# Mutating a helical minibinder against a bacterial PIN domain protein

The surface that this binder covers on its target, a bacterial PIN domain-containing protein, is formed by helices, a short strand and the loops beside them. It offers leucines, aromatic rings and a methionine for nonpolar packing, interspersed with histidines, lysines and aspartates. All structures and binding outcomes here come from computation, and none has been checked by experiment.

Target sequence: MTIYLDTSALIKLYHYETGSKDLLSLLHQNADDLILTISDITRTEFHSAFLRRVRTKEIELEATYKIFEAFEHDLKMFNLIKVDDTVKQLSVILLDNIAHQKGLRTLDAFQLSAALFCNQFIHIDMFVSSDQKFLNVAQDFFSIFDPEKSN

Starting binder, 66 residues: NLEPVEIDYEELDDEEEQAEKLIKQARKILERQAIIMDRAKEIYEEDGDLTPEEALRKARKELLGR

A model of the two together, with the target as the first chain:
Amino acid sequence: MTIYLDTSALIKLYHYETGSKDLLSLLHQNADDLILTISDITRTEFHSAFLRRVRTKEIELEATYKIFEAFEHDLKMFNLIKVDDTVKQLSVILLDNIAHQKGLRTLDAFQLSAALFCNQFIHIDMFVSSDQKFLNVAQDFFSIFDPEKSN
Amino acid sequence: NLEPVEIDYEELDDEEEQAEKLIKQARKILERQAIIMDRAKEIYEEDGDLTPEEALRKARKELLGR
């Protein structure tokens, strides 16, 4: 079971919030054949998202540094896709075909393109996000899962 | 063979303790994945005729017994 996690999903493994339990349960059910896949853009956005939560007073700065230390320690255990020139070229093609009909942010195009690139070598069974707008685009390419709406 | 991953889903009242528990539980799953992926990488490097998926399948069969 190869799963791509976007930033919103990755956060749920390091900060207990809506969907964290359901995401952990999904991963546990598939633990024997699991490959958790993220991109280097996901790593960058993870840091940005938590620092924004400090600015909005949702979490303390000291707590975020503990989360960053844990994530950076775990990073080598993920299947990490590099957003290189090939993935960037794929993201331009993806945007040119989609963005006139469906909103897709540049960083989301990089993540979706990283998943599409990985899929050429190791099949991506599921794209996981709590961002419904992003899932509306991703569902054209992958089976999707929203851990905040698991019913 | 690798042992089954055990996860404790009990919610804790203290936010810091709950956050530490979540990280530890997720890490148990990641560590199992890392063992399997490291073995798959060794198999892939030893046999140039394999695809990444074939190497991964062999690693799982070796480590999980299926």
């Amino acid at each position: 079971m190869t799963i791509y996690l976007d930033t919103s999903a990755l956060i749920k493994l390091y900060h207990y919030e809506t969907g964290s339990k359901d995401l952990l349960s999904l991963l546990h059910q598939n633990a024997d054949d699991l490959i958790l896949t993220i991109s280097d853009i996901t790593r960058t956005e993870f840091h940005s998202a938590f620092l924004r939560r400090v600015r909005t007073k949702e979490i303390e700065l000291e707590a975020t540094y503990k989360i960053f230390e844990a994530f950076e320690h775990d990073l080598k255990m993920f299947n990490l896709i590099k957003v290189d020139d090939t993935v960037k070229q794929l993201s331009v093609i993806l945007l040119d075909n989609i963005a006139h009909q469906k909103g897709l942010r540049t960083l989301d195009a990089f993540q979706l393109s990283a998943a599409l690139f990985c899929n050429q070598f190791i099949h991506i069974d599921m794209f996981v996000s709590s961002d419904q707008k992003f899932l509306n685009v991703a569902q054209d390419f992958f089976s999707i899962f929203d851990p905040e709406k698991s019913n | 063979n690798l042992e089954p991953v055990e996860i404790d889903y009990e919610e804790l009242d203290d936010e810091e303790e709950q956050a530490e528990k979540l990280i530890k539980q997720a890490r148990k799953i990641l560590e199992r994945q890392a063992i399997i992926m490291d073995r798959a990488k060794e198999i892939y490097e030893e046999d140039g005729d394999l695809t990444p998926e074939e190497a991964l399948r062999k690693a799982r069969k070796e480590l999980l017994g299926r």

Helix 2 of the binder supplies most of the interface, running from target Tyr16 past Leu13 toward Met77 and the strand at Leu34 to Leu36. The binder's opening loop and helix 1 lie against target Leu24 and His28, while helix 3 reaches the target's acidic loop at Asp32 and Asp33. Each candidate is made from the running best, initially the starting binder, and compared with it. All mutations are in the binder.

## Candidate 1: I36N

With I36N, predicted affinity falls sharply. Binder Ile36, in helix 2, only grazes target Asp32, yet the mutant cannot be placed reliably on the target. So slight a contact does not explain the loss. Asparagine is polar and a poor helix former, so it may disturb the binder's own fold.

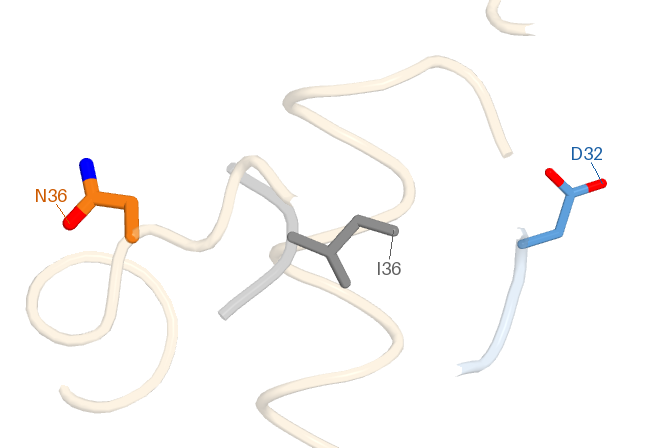
I36N is overlaid on the earlier pose beside target Asp32, with the old side chain gray, the new one orange and the target blue. Each close-up shows one of several predicted models, with close polar atoms joined by dashes; the description keeps to bonds found in a majority of the models.

## Candidate 2: A34R and I36N

The pair A34R and I36N is far inferior by the score. Binder Ala34, in helix 2, rests against target Met77, where a long, charged arginine might fit poorly. No dependable complex emerges, but I36N does that alone, so the effect of A34R remains unknown.

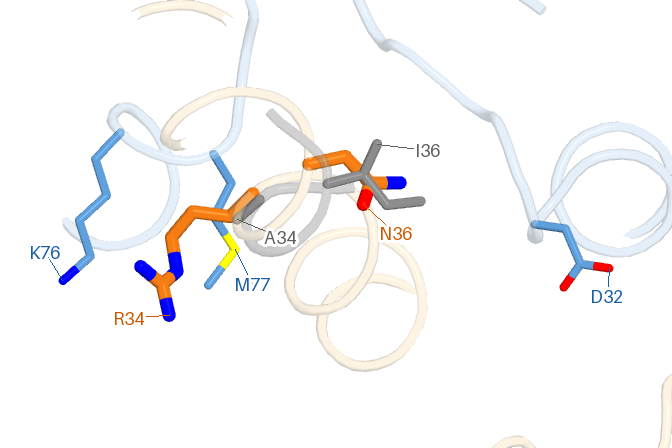
A34R and I36N are shown with target Asp32, Lys76 and Met77.

## Candidate 3: L64E

L64E is predicted to bind much more weakly. Binder Leu64, in helix 3, lies against target Asp32, and with glutamate there the binding mode becomes uncertain. A negative charge beside the target's acidic loop plausibly causes repulsion, and the leucine's nonpolar packing may also be missed.

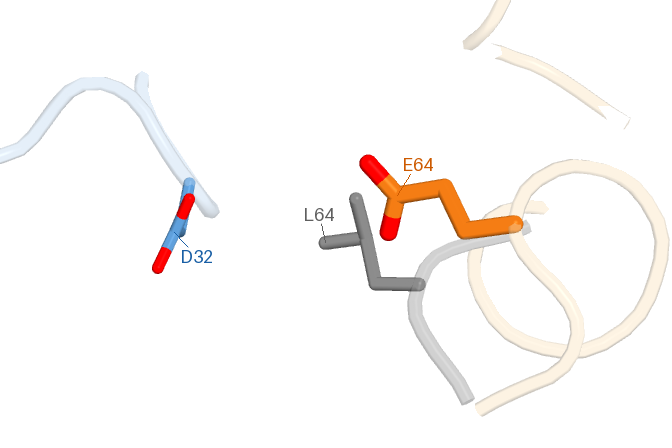
L64E is shown beside target Asp32.

## Candidate 4: I29Y

The calculation strongly disfavors I29Y. Binder Ile29 sits midway along helix 2, against target Leu27 and His28. The mutant has no trustworthy placement to inspect, but a reasonable inference is that tyrosine's long, rigid ring is too large for the space between the helices.

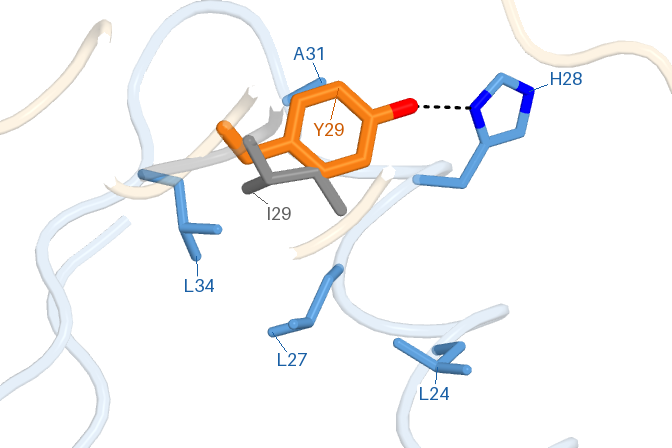
I29Y appears among target Leu24, Leu27, His28, Ala31 and Leu34.

## Candidate 5: Q33F

Predicted affinity falls steeply with Q33F. Binder Gln33, in helix 2, lies along the target strand from Leu34 to Leu36 and hydrogen-bonds to the backbone of target Leu36 and Met77. Phenylalanine's side chain cannot make these bonds and would cover polar groups without satisfying them, which may be why no convincing complex forms.

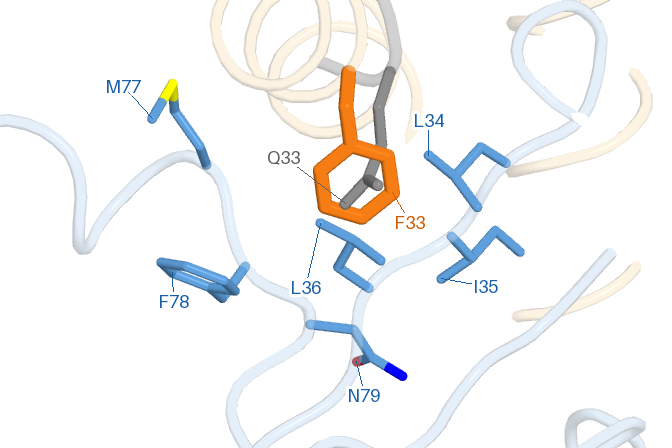
Q33F is shown with target Leu34 to Leu36 and Met77 to Asn79.

## Candidate 6: I36N and R60K

Together, I36N and R60K are strongly disfavored by the calculation. Binder Arg60, in helix 3, touches target Asp33 and hydrogen-bonds to its backbone. The mutant's position is too uncertain to show whether lysine does likewise, and I36N could account for the whole loss. The starting binder remains the running best.

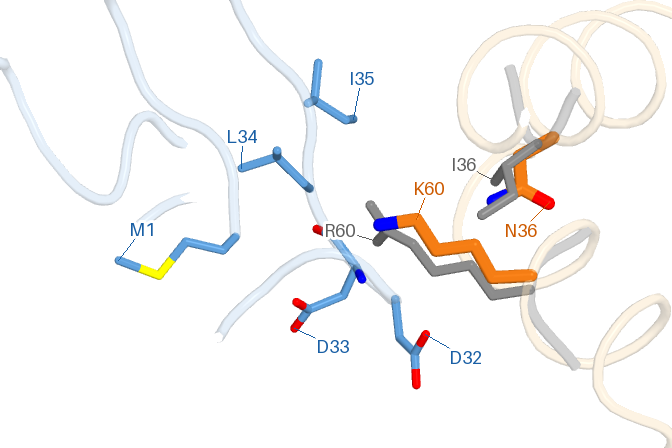
I36N and R60K are overlaid on the earlier pose near target Asp32 to Ile35.

## Candidate 7: Q18R and A19D

With Q18R and A19D, the design is predicted to bind much more tightly. Both lie early in helix 2. Binder Arg18 leans on target Tyr16, as the glutamine did. Binder Ala19 had no consistent partner, whereas Asp19 touches target His15 and hydrogen-bonds both to it and to the backbone of Tyr16.

Helix 1 also changes its contacts: binder Glu11 releases target Tyr16, binder Leu12 meets target Tyr16 and Lys21, and binder Asp13 forms a salt bridge with that lysine. A short carboxylate suits a loop offering hydrogen-bond donors, although neither mutation is tested alone and the gain belongs to the pair. Both are carried forward in the new running best.

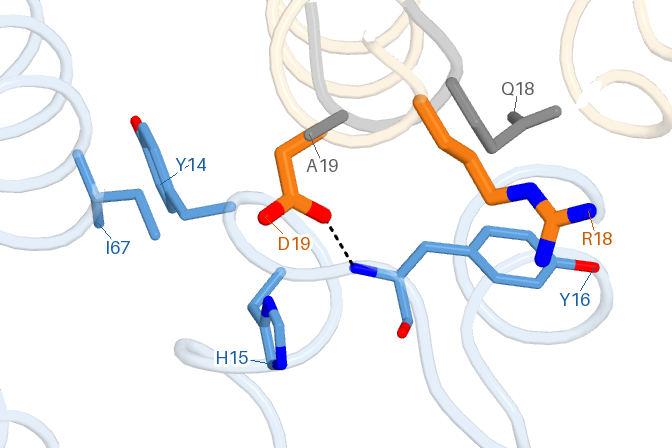
Q18R and A19D are shown with target Tyr14, His15, Tyr16 and Ile67.

## Candidate 8: R60K and L63I

R60K and L63I, both in helix 3, leave predicted affinity about level. Binder Lys60 keeps the arginine's contact and backbone hydrogen bond with target Asp33, suggesting that either positive side chain serves. Neither leucine nor isoleucine at binder position 63 engages the target consistently. The mutations are not kept.

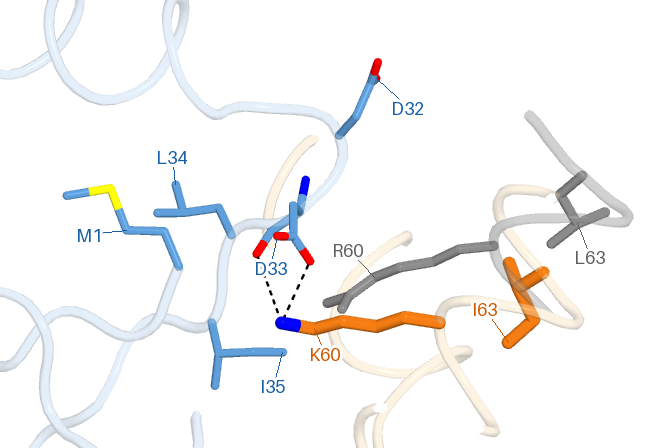
R60K and L63I appear with target Asp32 to Ile35.

## Candidate 9: A26I and E31R

By the score, A26I with E31R roughly ties the running best. In helix 2, binder Ile26 touches target Leu13 as the alanine did, while binder Arg31 only brushes target Met77, against which the glutamate rested. Both positions seem to have some latitude, unless opposing effects cancel. Neither mutation is retained.

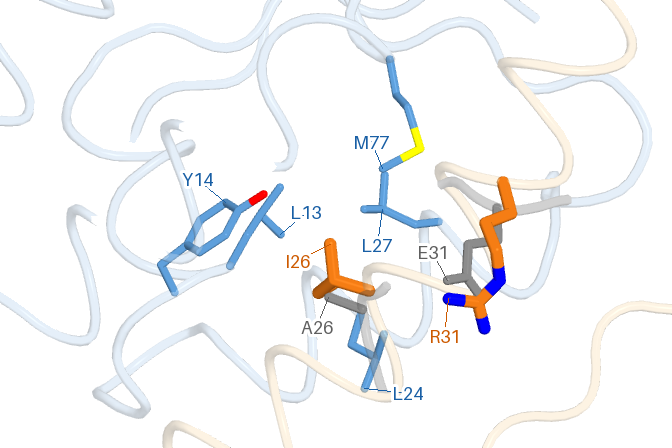
A26I and E31R are shown with target Leu13, Tyr14, Leu24, Leu27 and Met77.

## Candidate 10: I36N

I36N, now made alongside Arg18 and Asp19, is far inferior by the score. Here binder Ile36 rests against target Asp32, which the asparagine hardly reaches. Distant contacts shift as well: binder Val5 loses target His28 and Ala31, and binder Pro4 meets that histidine instead. A large penalty in both backgrounds suggests that the isoleucine helps hold the binder in shape.

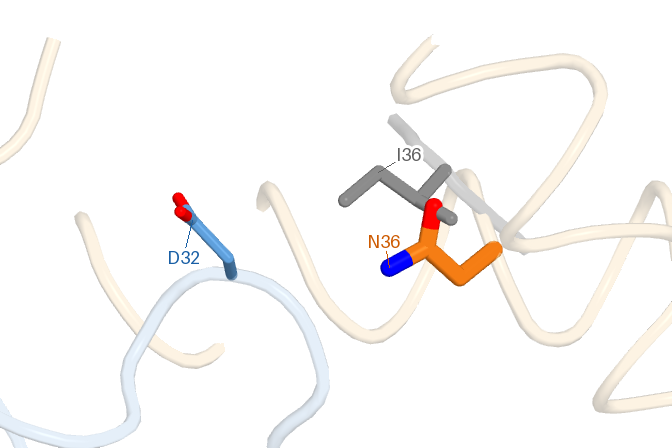
I36N is shown next to target Asp32.

## Candidate 11: L22I and L64I

Predicted affinity hardly moves with L22I and L64I. In helix 2, binder Ile22 keeps the leucine's contacts with target Leu13, Tyr14 and Tyr16 and trades His15 for Leu24. Binder Ile64 still meets target Asp32. Preserving size and nonpolar character appears sufficient at these sites, and the running best is unchanged.

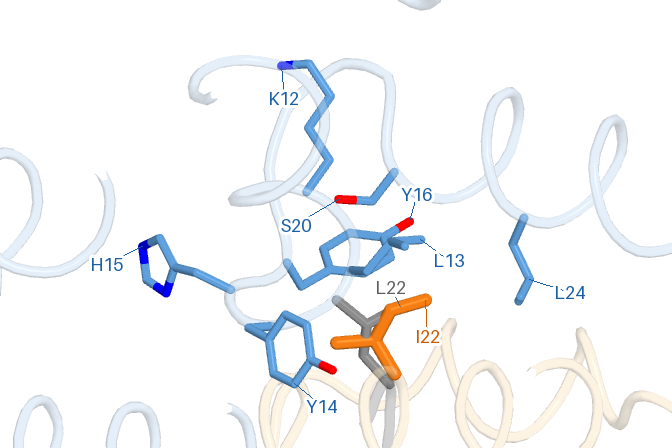
L22I appears among target Leu13, Tyr14, His15, Tyr16 and Leu24.

## Candidate 12: Y9L and L22E

The candidate with Y9L and L22E is predicted to bind far more weakly. Binder Tyr9, in helix 1, covers target Leu24 and Ser25 and makes a hydrogen bond to His28 that leucine's side chain cannot. Binder Leu22 nestles against target Leu13 through Tyr16, where glutamate would probably bury a charge. The mutant has no reliable docking, and either change could be responsible.

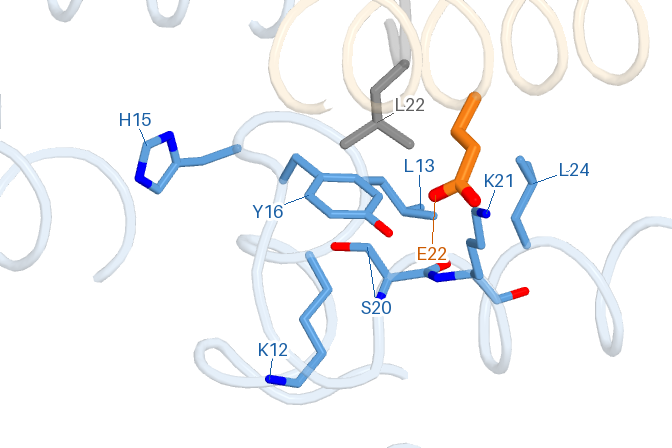
L22E is overlaid on the earlier pose near target Leu13, His15, Tyr16, Ser20 and Leu24.

## Candidate 13: R27M

R27M is disfavored by the calculation. Binder Arg27, in helix 2, forms a salt bridge with target Asp74, whereas methionine merely skims target His73, Asp74 and Met77. The likely cost is a charge pair given up without close nonpolar packing in return.

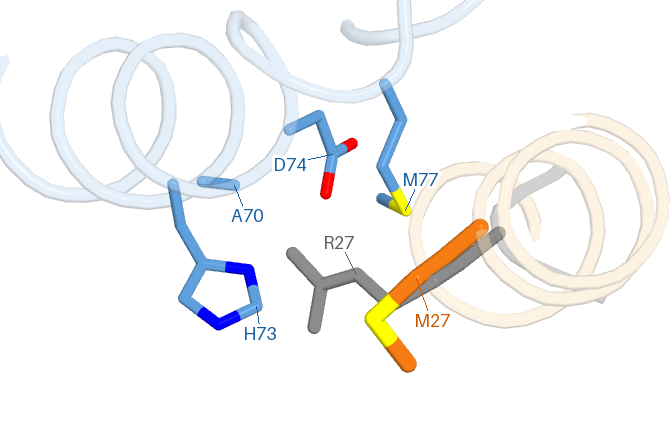
R27M is shown with target Ala70, His73, Asp74 and Met77.

## Candidate 14: R18Y and L56M

Predicted affinity falls with R18Y and L56M. Binder Tyr18 still contacts target Tyr16, and binder Met56, in helix 3, still contacts target Ile35, so the direct contacts offer little explanation. Elsewhere, binder Leu12 loses target Tyr16, and binder Arg60 exchanges its backbone hydrogen bond to target Asp33 for a salt bridge. Neither mutation can be singled out.

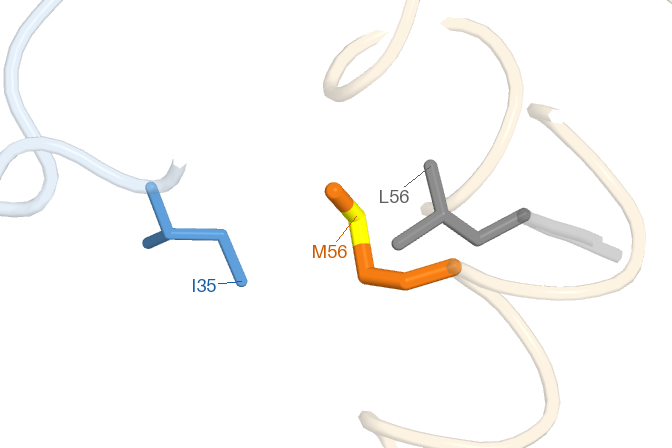
L56M is shown beside target Ile35.

## Candidate 15: R60K

On its own, R60K is predicted to bind about as tightly as the running best. Lysine again reproduces the arginine's contact and backbone hydrogen bond with target Asp33. This supports the reading that I36N drives the loss in candidate 6. The binder keeps Arg60.

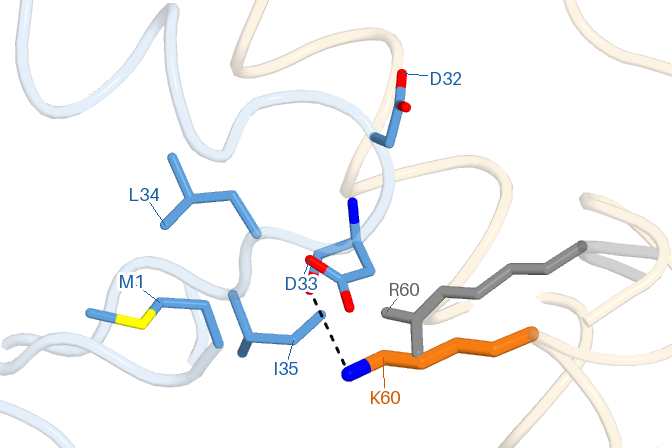
R60K appears with target Met1 and Asp32 to Ile35.

## Candidate 16: R32Y

R32Y is inferior by the score. Binder Arg32, in helix 2, forms a salt bridge with target Asp32. Tyrosine still touches the aspartate but cannot complement its charge, which probably contributes to the loss. Binder Val5 also lets go of target His28 and Ala31.

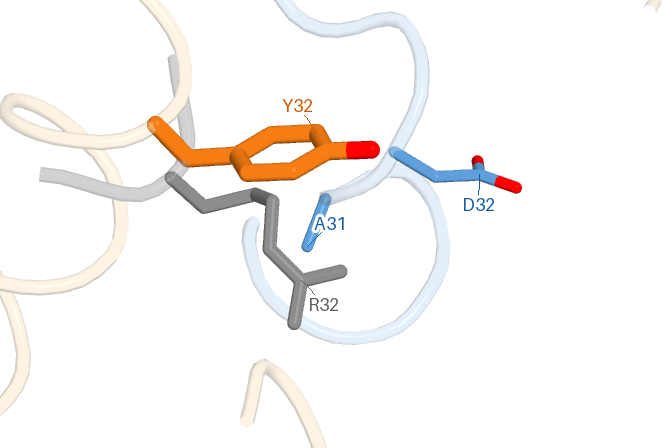
R32Y is shown with target Ala31 and Asp32.

## Candidate 17: D19I and I23D

The calculation heavily disfavors D19I with I23D. Isoleucine cannot replace the hydrogen bonds from binder Asp19 to target His15 and Tyr16. A helical turn away, aspartate puts a charge where binder Ile23 fits against target Tyr14 and Ala70. No credible complex results, and the two effects cannot be separated. The overall composition is unchanged, so the placement of each chemistry evidently matters.

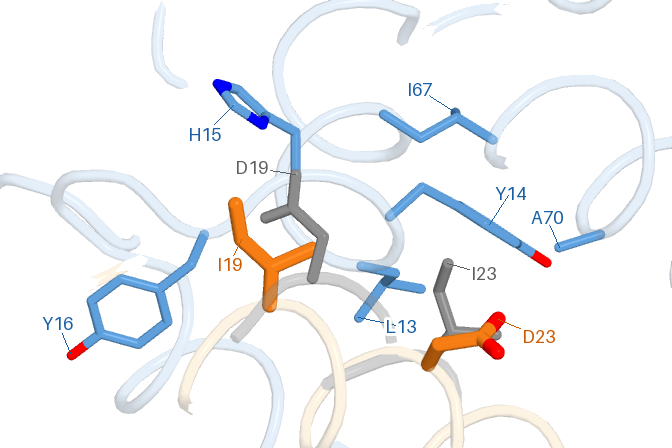
D19I and I23D are overlaid on the earlier pose near target Tyr14, His15, Tyr16 and Ala70.

## Candidate 18: A55V

With A55V, predicted affinity rises. Neither alanine nor valine at this helix 3 position makes a lasting contact with the target, and the contact gained elsewhere, between binder Leu22 and target Ser20, hardly explains the result. The larger side chain may fill space within the binder and steady its helices. A55V is carried forward into the running best.

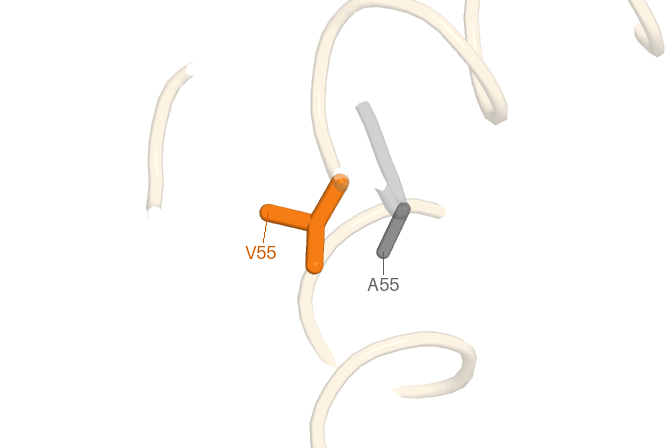
A55V is shown with no target residue near enough to draw.

## Candidate 19: A26E and L30V

The design bearing A26E and L30V, both in helix 2, is predicted to bind more weakly. Binder Glu26 keeps the alanine's contact with target Leu13 and adds a hydrogen bond to target Tyr14, but brings its negative charge close to target Asp74. Binder Val30 retains target Met77 while losing the leucine's contacts with Asp74 and Phe78. Repulsion, reduced packing or both may outweigh the new bond, and neither mutation is kept.

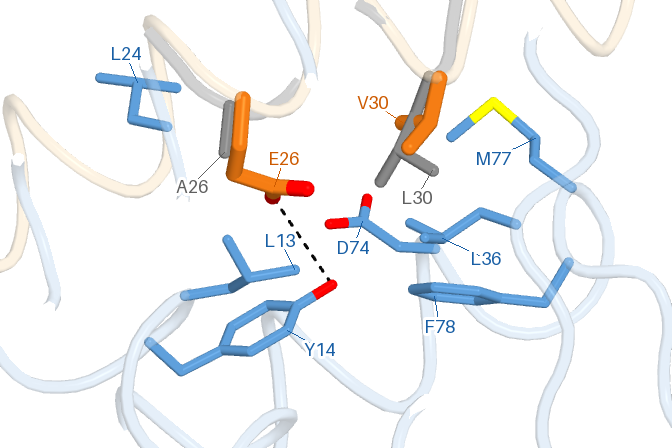
A26E and L30V appear with target Leu13, Tyr14, Asp74, Met77 and Phe78.

## The resulting design: Q18R, A19D and A55V

The best design overall is candidate 18, which carries Q18R, A19D and A55V. It is far superior to the starting binder by the score, and its interface is modelled with confidence.

Final sequence: NLEPVEIDYEELDDEEERDEKLIKQARKILERQAIIMDRAKEIYEEDGDLTPEEVLRKARKELLGR

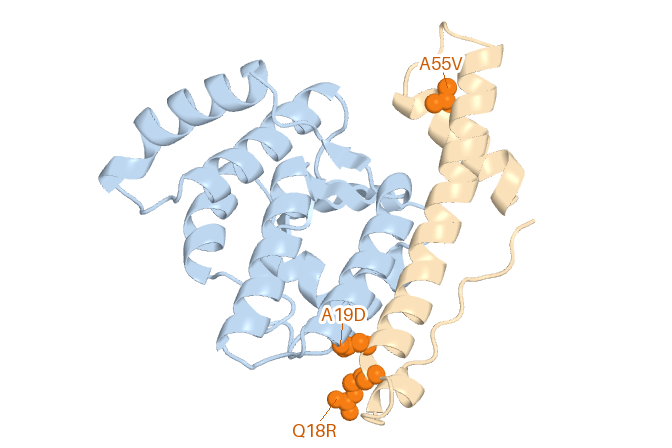
The whole final complex shows the target in pale blue and the binder in pale orange, with side chains that differ from the start as orange spheres.

## What this target wants from a binder

The predictions favor a nonpolar face on helix 2, with binder Leu22, Ile23, Ile29 and Leu30 covering the target around Leu13, Tyr14, Leu27 and Met77. Isoleucine appears acceptable at binder positions 22 and 26, judging from paired mutations. Binder Val5, Ile7 and Tyr9 extend the interface around target His28.

Around that face, they favor polar side chains matched to specific partners. Binder Asp19, introduced with Arg18, bonds to the target's His15 and Tyr16 loop, and binder Gln33 bonds to the backbone of target Leu36 and Met77. Positive residues at binder positions 27, 32 and 60 face target Asp74, Asp32 and Asp33 respectively, with lysine as suitable as arginine at 60. Nonpolar Ile36 and Val55 are also favored in the binder despite little or no target contact, perhaps because they support its fold.

The calculations argue against aromatic replacements at binder positions 29 and 33, asparagine at 36, glutamate at 64, and removal of the positive charge at 27 or 32. Acidic residues at 22, 23 and 26 also look unfavorable, though each is seen only alongside another mutation.